# Substitutions in a nanobody modelled against a SirA family protein

Target, a SirA family protein from Desulfonatronospira (possibly a single domain): MKLPPRIIADKVVDARGLSCPLPLLKTKKALDSLKSGQTVKIICTDPGSKDHIPDLGLRNGSSFLGMEHSDEDTLSYFIQKD

Starting binder, a 122-residue nanobody (VHH): QVQLVESGGGLVQAGASLRLSCAASGSLSNARVINVGWYRQAPGKQRELVAAIRWGSDVTNYADSVKGRFTISRDRAKNMVYLQMNSLKPEDTAVYYCNFVLNVRGRAVNSWGQGTQVTVSS

Backbone model:
């Protein structure tokens, strides 16, 4: 039983085609709108997002649950609001 | 620390219905349930997702092979997860596993039951 956890998100933020700092700002806005325990999936194409989105989850009293790769240049991040 | 116990499996004829139940127990004051679901594994095949549902909302995900026939639900007050399986087919024969996805100290982790056998004869 070595399947990775499959996360179903409550909200999706599409940040494809956006560069820093826009994906970070959209993620902050989405997190502010969530209730405790809800999750957001953030879809990014900017490779710099890997350096910032996970940290955002940790700094704002939230949990960075993981990331997934969907295409060659597309990364999705999962954050749960605490 | 979460213990999951499935029940409701059995041997049935094609076209019949079964309802699977999963009871979750254990102390989870620092863990948070993200979503729950059912997986199945037929002999010689890989374990596959059947259905999943958010713990705190009605957002669901079903395998294409079961859409329209199976319905997942949960009762948060009783820590129960259910799978209503209608119009069963021989290809639904598998061990069915209850799955909880938990946030444990900021990481998503799986919790699994030991499984319940469902056998559908033609």
């Amino acid at each position: 039983m070595k399947l990775p956890p499959r996360i179903i998100a409550d909200k999706v933020v599409d940040a494809r085609g956006l560069s820093c700092p826009l994906p970070l700002l959209k993620t902050k806005k989405a997190l502010d709108s969530l209730k405790s325990g809800q999750t957001v999936k953030i879809i990014c194409t900017d490779p710099g997002s890997k350096d910032h989105i996970p940290d955002l989850g940790l700094r704002n009293g939230s949990s960075f649950l993981g990331m997934e790769h969907s295409d060659e240049d597309t990364l999705s991040y999962f954050i749960q609001k605490d | 620390q979460v213990q999951l116990v499935e029940s409701g499996g059995g041997l049935v004829q094609a076209g019949a219905s079964l309802r699977l139940s999963c009871a979750a127990s254990g102390s989870l004051s620092n863990a948070r349930v993200i979503n729950v679901g059912w997986y199945r594994q037929a002999p010689g095949k890989q374990r596959e997702l059947v259905a999943a549902i958010r713990w705190g909302s009605d957002v669901t995900n079903y395998a294409d092979s079961v859409k329209g026939r199976f319905t997942i639900s949960r009762d948060r007050a009783k820590n129960m997860v259910y799978l209503q399986m209608n119009s069963l087919k021989p290809e639904d024969t598998a061990v069915y596993y209850c799955n909880f996805v938990l946030n444990v100290r900021g990481r998503a982790v799986n919790s699994w039951g030991q499984g319940t056998q469902v056998t559908v004869s033609s």

The site spans the target's N-terminal loop, Leu3 to Asp10, and a neighbouring surface, largely strands, comprising Ser36 to Thr39, Ser63 to Leu65 and Gln80 to Asp82. Numbering is sequential along each chain, without an antibody scheme. All structures and binding effects described here are computed rather than measured. Each candidate carries substitutions in the binder and is compared with the incumbent, the best design so far, initially the starting nanobody.

## Interface positions across the CDRs

Asn35Glu alters a CDR1 residue that hydrogen-bonds to the backbone of target Arg6 and Ile8 and rests against Ile8. The substitution is predicted to be very harmful to binding. No reliable complex emerges, plausibly because glutamate is longer, charged and unable to donate a side-chain hydrogen bond.

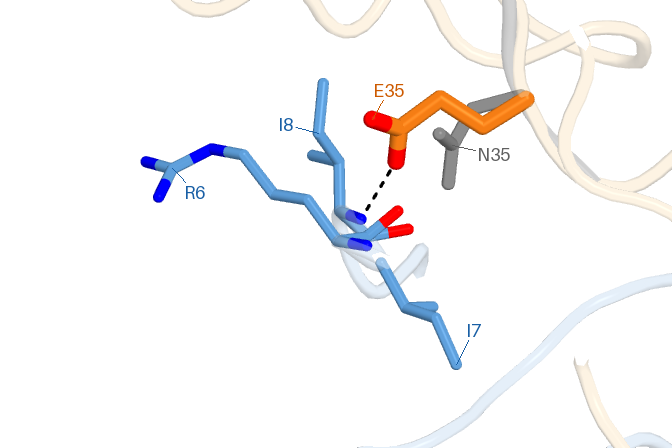
Asn35Glu beside target Arg6, Ile7 and Ile8, with the old side chain gray, the new one orange and target residues blue. The close-ups each come from a single predicted structure, whose polar contacts are dashed; some don't hold up in repeat predictions, and the text doesn't count them.

Gly56Ala adds a methyl group at a CDR2 position with no persistent target contact. With this change, predicted binding is essentially unaffected. Ala56 meets target Gly37 and binder Arg54 gains contact with target Ala9, but these additions apparently count for little, and the substitution is not kept.

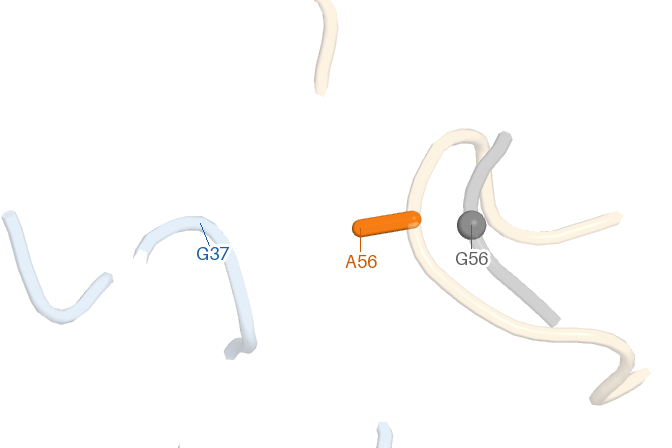
Gly56Ala beside target Gly37.

Val104Ile enlarges a CDR3 residue that makes no lasting contact. Predicted binding moves neither up nor down. Isoleucine also stays clear of the target, which probably explains the indifference.

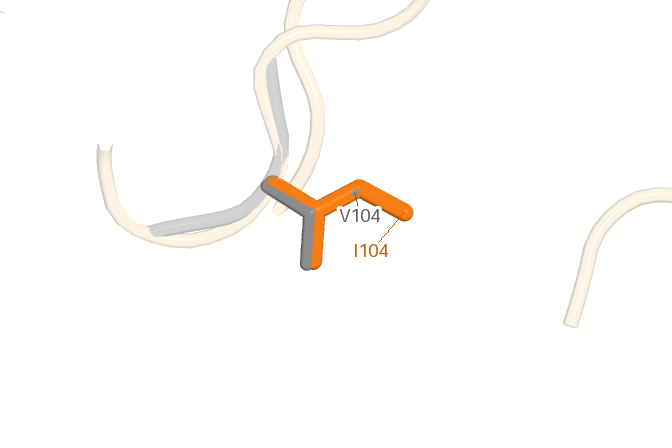
Val104Ile, with no target residue near enough to draw.

In Asn30Ser + Val101Leu + Val104Leu + Ala108Pro, binder positions 30 and 104 start without stable contacts, Val101 grazes target Pro5 and Arg6, and Ala108 lies against target Pro5 and Ile7. This candidate is a weaker predicted binder than the incumbent. Leu101 packs against target Pro5 and Ile7 and Pro108 additionally reaches Leu65, while binder Asn110 loses its packing with Pro5. Ser30 and Leu104 remain unengaged. The added hydrophobic contact may crowd CDR3, though no single substitution can be blamed.

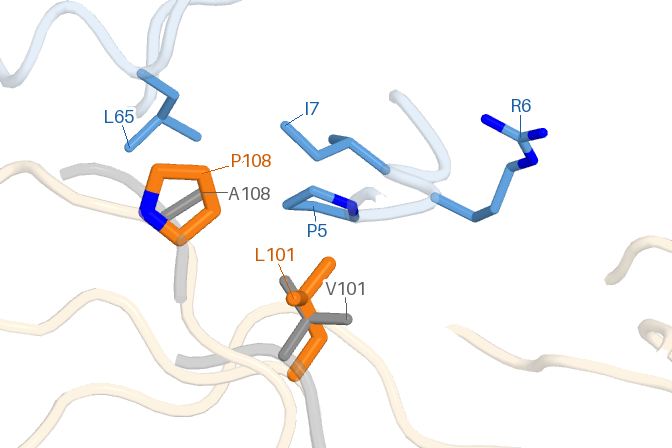
Ala108Pro and Val101Leu beside target Pro5, Arg6, Ile7 and Leu65.

Ala108Ser adds a hydroxyl to the methyl group facing target Pro5 and Ile7. The computed effect on binding is destabilizing. The binder's placement becomes uncertain, perhaps because a polar group is poorly accommodated on this hydrophobic patch.

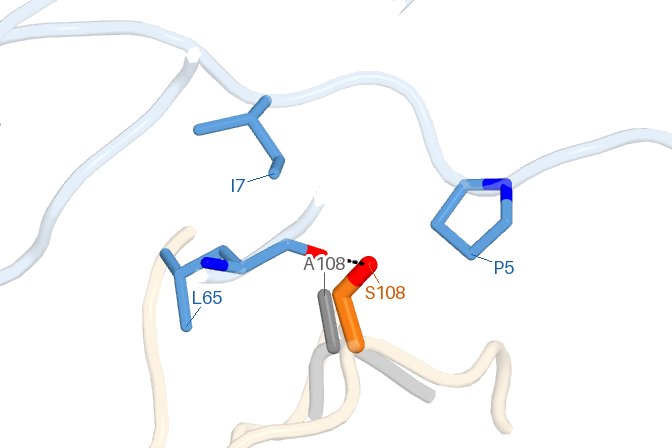
Ala108Ser beside target Pro5, Ile7 and Leu65.

## CDR1 and CDR2 between the target's loop and strands

Arg32Gln + Val33Phe + Arg54Tyr + Asn61His replaces two well-connected arginines. Arg32 hydrogen-bonds to target Ser36 and contacts Gly37 and Gln80. Arg54 forms a salt bridge with target Asp10, hydrogen-bonds to Thr39 and the backbone of Ile8 and Gly37, and packs against Ile8 and Asp10. Val33 only brushes target Gln80, as Asn61 does Arg6 and Ile8. The combination is predicted to harm binding severely. With no dependable structure, the individual contributions cannot be separated.

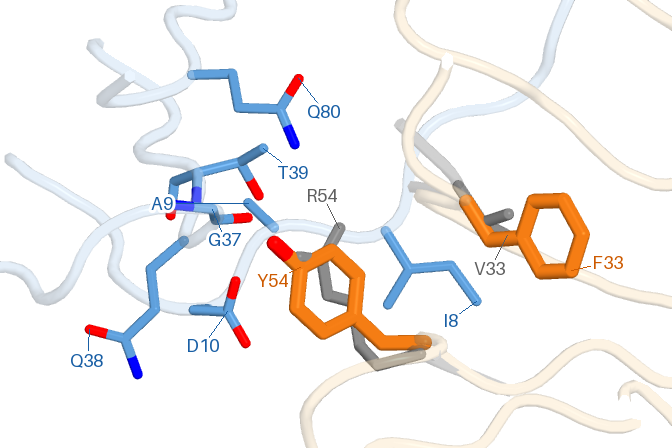
Arg54Tyr and Val33Phe overlaid on the incumbent's pose, near target Ile8, Asp10, Thr39 and Gln80.

Arg54Tyr alone tests the arginine lying among target Ile8, Asp10, Gly37 and Thr39. If it were made, binding would probably be badly compromised. The complex is again poorly defined, and a rigid, bulky ring may not fit here. This substitution could by itself account for the preceding result.

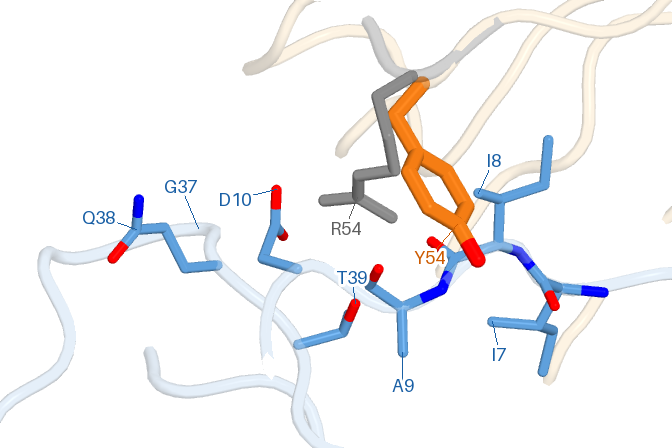
Arg54Tyr overlaid on the incumbent's pose, near target Ile8, Asp10, Gly37 and Thr39.

Arg32Phe + Ile34Gly + Asn35His + Asn103Leu changes the binder's partners for target Ser36 and the Arg6 and Ile8 backbone. It also replaces Ile34 and Asn103, which both touch target Leu65, the latter hydrogen-bonding to Ser63 and Gln80 as well. Predicted binding moves sharply downward. No credible arrangement is found, possibly because polar anchors and hydrophobic packing are disturbed together.

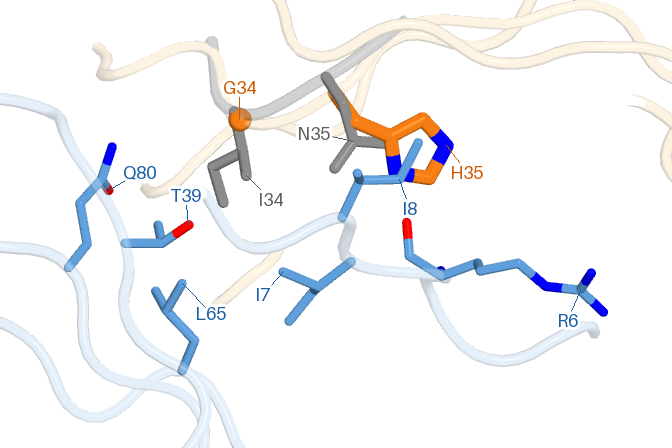
Asn35His and Ile34Gly overlaid on the incumbent's pose, near target Arg6, Ile8, Leu65 and Gln80.

## CDR3 and its neighbours along the N-terminal loop

Val101Pro affects a CDR3 residue in only marginal contact with target Pro5 and Arg6. Set against the incumbent, the variant is a much weaker predicted binder. Its position on the target is unresolved. Such light contacts do not explain the loss, but proline removes a backbone NH and may distort the base of CDR3.

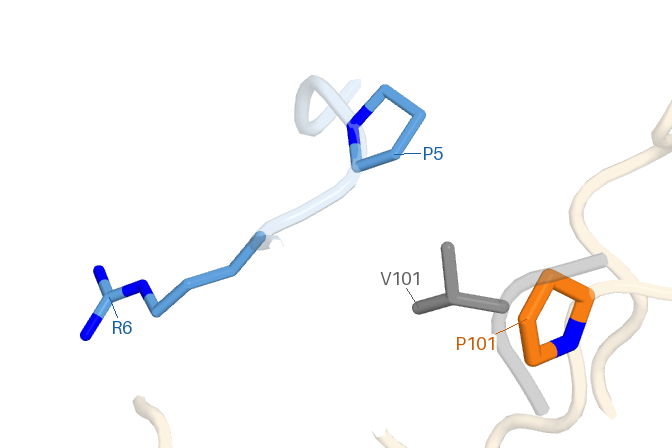
Val101Pro overlaid on the incumbent's pose, near target Pro5 and Arg6.

Arg54His + Val59Tyr + Ala108Gly + Asn110His spans CDR2 and CDR3. Besides the Arg54 network, it involves Val59 against target Ile8, Ala108 against Pro5 and Ile7, and Asn110, which hydrogen-bonds to the backbone of target Leu3 and touches Pro5. The modelled effect on binding is strongly destabilizing. No binding mode can be trusted, and either the new rings or the lost methyl group could be responsible.

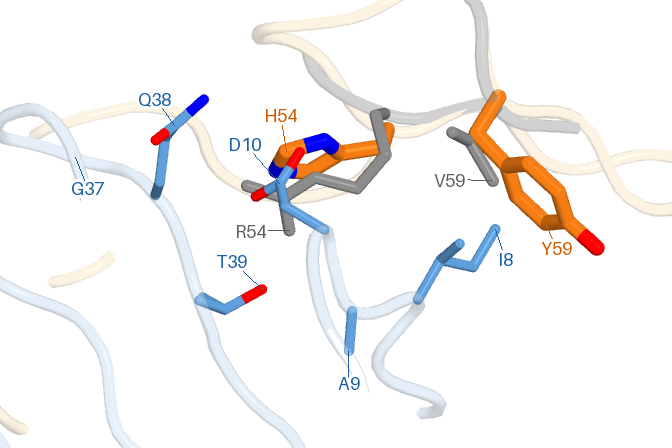
Arg54His and Val59Tyr overlaid on the incumbent's pose, near target Ile8, Asp10 and Thr39.

Val101Asp places a carboxylate where valine skims target Pro5 and Arg6. This is predicted to be highly detrimental to binding. Despite the nearby target arginine, no well-defined complex forms. Together with the proline result, this suggests a need for a nonpolar residue with ordinary backbone geometry.

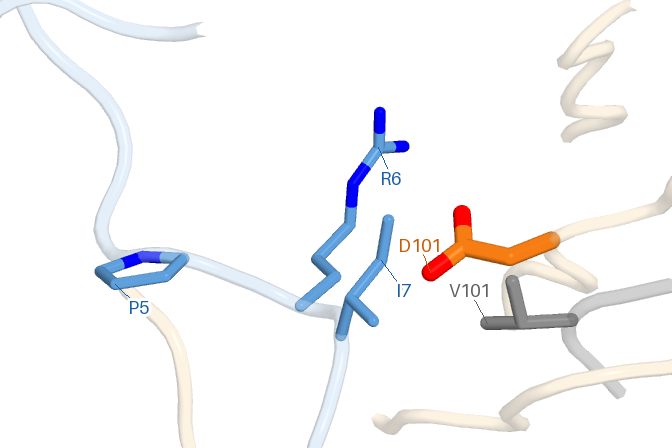
Val101Asp beside target Pro5, Arg6 and Ile7.

Asn110Asp preserves the shape of the residue that hydrogen-bonds to the target Leu3 backbone and lies against Pro5. Binding would probably be greatly impaired by this change. The docking becomes unreliable. If the amide donates to a backbone carbonyl, aspartate would replace that bond with repulsion.

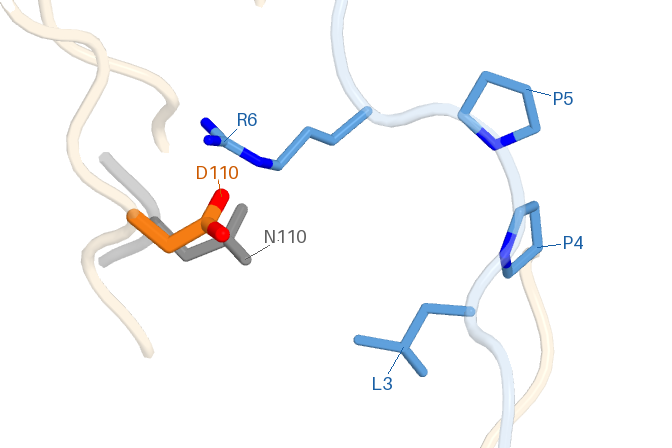
Asn110Asp beside target Leu3, Pro4, Pro5 and Arg6.

## Polar contacts around the site

Arg32Tyr + Ala52Ser + Asn103Arg + Asn110Arg replaces the hydrogen-bonding partners of target Ser36, Ser63, Gln80 and Leu3, along with CDR2 Ala52, which sits against target Ile8. Computed binding falls steeply. The complex cannot be placed with confidence. Long arginines may be unable to reproduce the short asparagine contacts, although neither is tested alone.

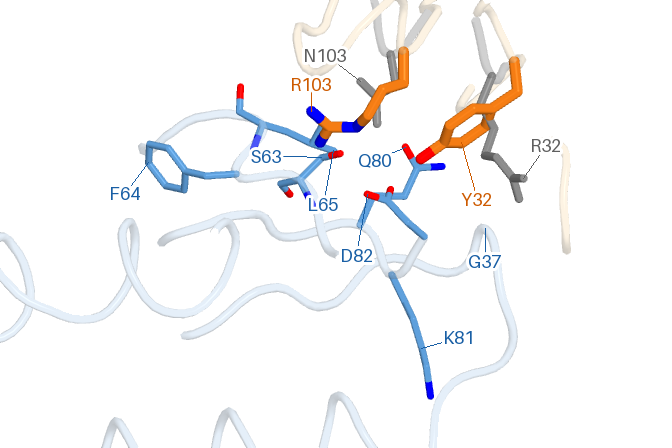
Asn103Arg and Arg32Tyr overlaid on the incumbent's pose, near target Ser63, Leu65, Gln80 and Asp82.

Arg32Glu + Arg54His + Val59Thr + Val109Phe changes the arginines facing target Ser36 and Asp10, the valine against target Ile8, and Val109, which scarcely reaches target Pro5. This candidate is expected to bind far more weakly than the incumbent. No convincing geometry results. A negative charge near target Asp82 and a ring at binder position 54 are both plausible causes.

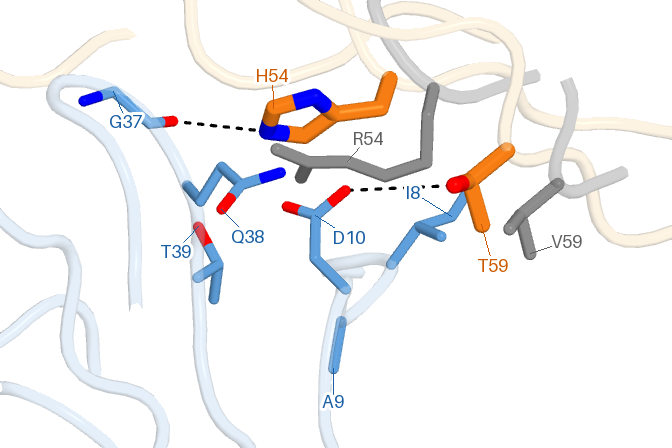
Arg54His and Val59Thr beside target Ile8, Asp10, Gly37 and Thr39.

Val33Phe + Asn35Arg + Arg54Leu + Ser57Phe alters the light contact with target Gln80, the bonds to the Arg6 and Ile8 backbone, and both hydrogen-bonding or charged partners of target Asp10, Arg54 and Ser57. The prediction is that it destabilizes binding. The interface is left undetermined, perhaps because bulky groups displace several polar contacts. The starting nanobody remains the incumbent.

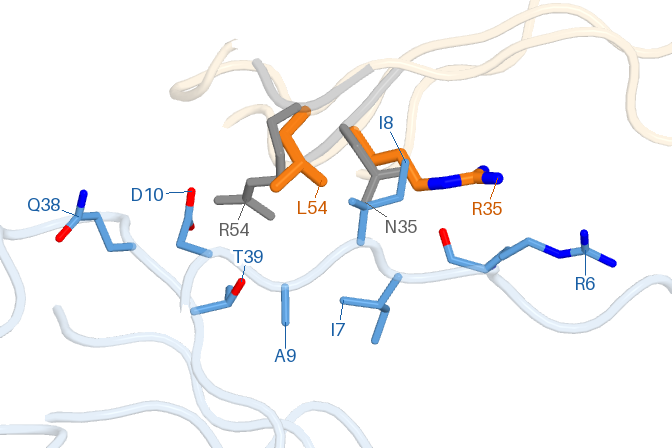
Arg54Leu and Asn35Arg overlaid on the incumbent's pose, near target Arg6, Ile8, Asp10 and Thr39.

## The surface from target Asp10 to Asp82

Arg54Ala truncates the side chain that pairs with target Asp10 and hydrogen-bonds to Ile8, Gly37 and Thr39. The substitution is predicted to be highly beneficial for binding, and this candidate becomes the incumbent. Ala54 makes only glancing contact with target Ile8 and Asp10. However, the binder backbone gains hydrogen bonds from Gly56 to target Gln38 and from Ser57 to Asp10, and Asn35 now packs against target Ile7. Arginine's bulk may have held CDR2 away from the surface. That reading also fits the losses with tyrosine and, in combinations, histidine and leucine, all considerably larger than alanine.

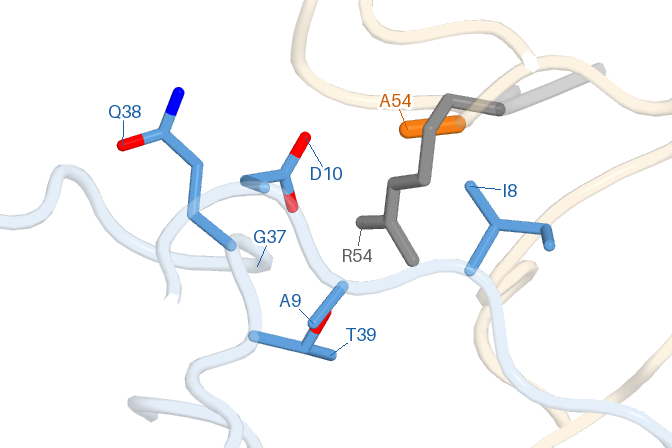
Arg54Ala beside target Ile8, Asp10, Gly37 and Thr39.

Asn30Gly + Gly56Ala + Ser57Gly + Ala108Pro is built on the Ala54 design. There, Asn30 is unengaged, Gly56 bonds through its backbone to target Gln38, Ser57 hydrogen-bonds to and packs against target Asp10, and Ala108 covers target Pro5 and Ile7. With these changes, binding would probably be improved, and all four are carried forward. Ala56 keeps the backbone bond and packs against target Gly37 and Gln38, Pro108 extends to Leu65, and binder Arg32 gains a salt bridge with target Asp82. Gly57 only skirts Asp10 and Gln38, and Gly30 remains unengaged. A closer fit may outweigh the lost serine bonds, but credit cannot be assigned: Gly56Ala was neutral in the starting design, and Ala108Pro also appeared in a weaker candidate.

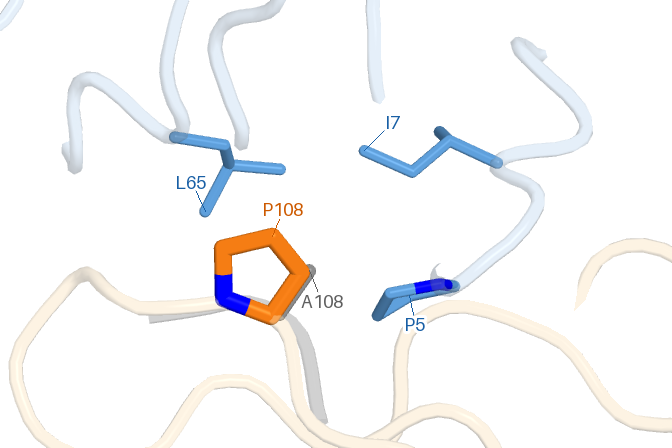
Ala108Pro beside target Pro5, Ile7 and Leu65.

Arg32Leu + Val33Ala + Gly57Asn + Val59Ile acts on this new incumbent. Its Arg32 hydrogen-bonds to target Ser36 and the Lys81 backbone, touches Gln80 and pairs with Asp82. The Val33 backbone bonds to target Gln80, while Gly57 lightly and Val59 more firmly contact target Asp10. Predicted binding drops sharply. Leu32 retains only the Gln80 packing, Ala33 keeps its backbone bond, and binder Ala56 loses its bond to target Gln38. Asn57 meets Asp10, and Ile59 meets Ile8 and Asp10. The extra packing apparently cannot offset the lost polar contacts, though no substitution is isolated.

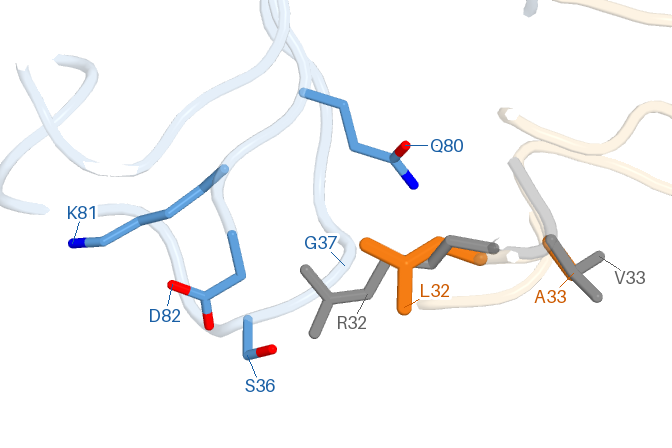
Arg32Leu and Val33Ala beside target Ser36, Gln80, Lys81 and Asp82.

## The complete interface

The best design overall carries Asn30Gly + Arg54Ala + Gly56Ala + Ser57Gly + Ala108Pro. It is predicted to bind far better than the starting nanobody, with a confidently modelled interface.

Its sequence: QVQLVESGGGLVQAGASLRLSCAASGSLSGARVINVGWYRQAPGKQRELVAAIAWAGDVTNYADSVKGRFTISRDRAKNMVYLQMNSLKPEDTAVYYCNFVLNVRGRPVNSWGQGTQVTVSS

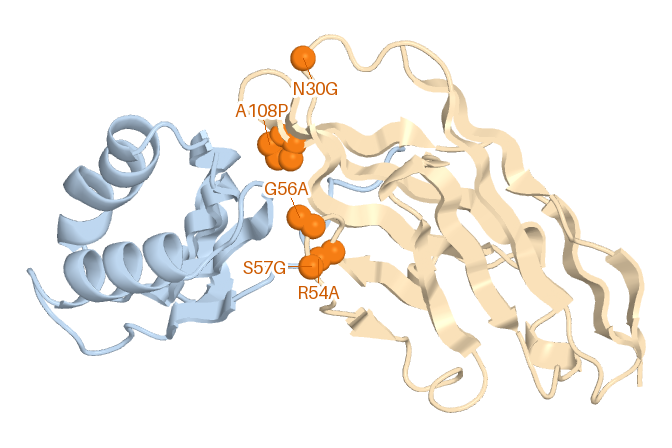
The final complex, with the target pale blue, the binder pale orange and side chains differing from the start as orange spheres.

Against this target, the predictions favor a compact CDR2. Alanine at binder position 54 is the only isolated gain, and it accompanies new backbone hydrogen bonds to the target. Small residues at 56 and 57 fit this picture.

The target's N-terminal backbone appears to call for neutral amides at binder positions 35 and 110, and its Pro5 and Ile7 patch for modest nonpolar residues, valine at 101 and alanine or proline at 108. Binder Arg32 engages target Ser36, Lys81 and Asp82, while Asn103 bonds to Ser63 and Gln80. Every candidate replacing either fares worse, though always alongside other substitutions. Further packing comes from binder Ile34 on target Leu65, Ala52 on Ile8 and Val59 on Asp10, and from the unvaried framework, with Tyr39, Arg47 and Trp112 on target Leu3 and Leu49 on Arg6.

The predictions disfavor bulk at binder position 54, acidic residues at 35, 101 and 110, proline at 101 and a hydroxyl at 108. They also caution against keeping a side chain merely because it makes many contacts.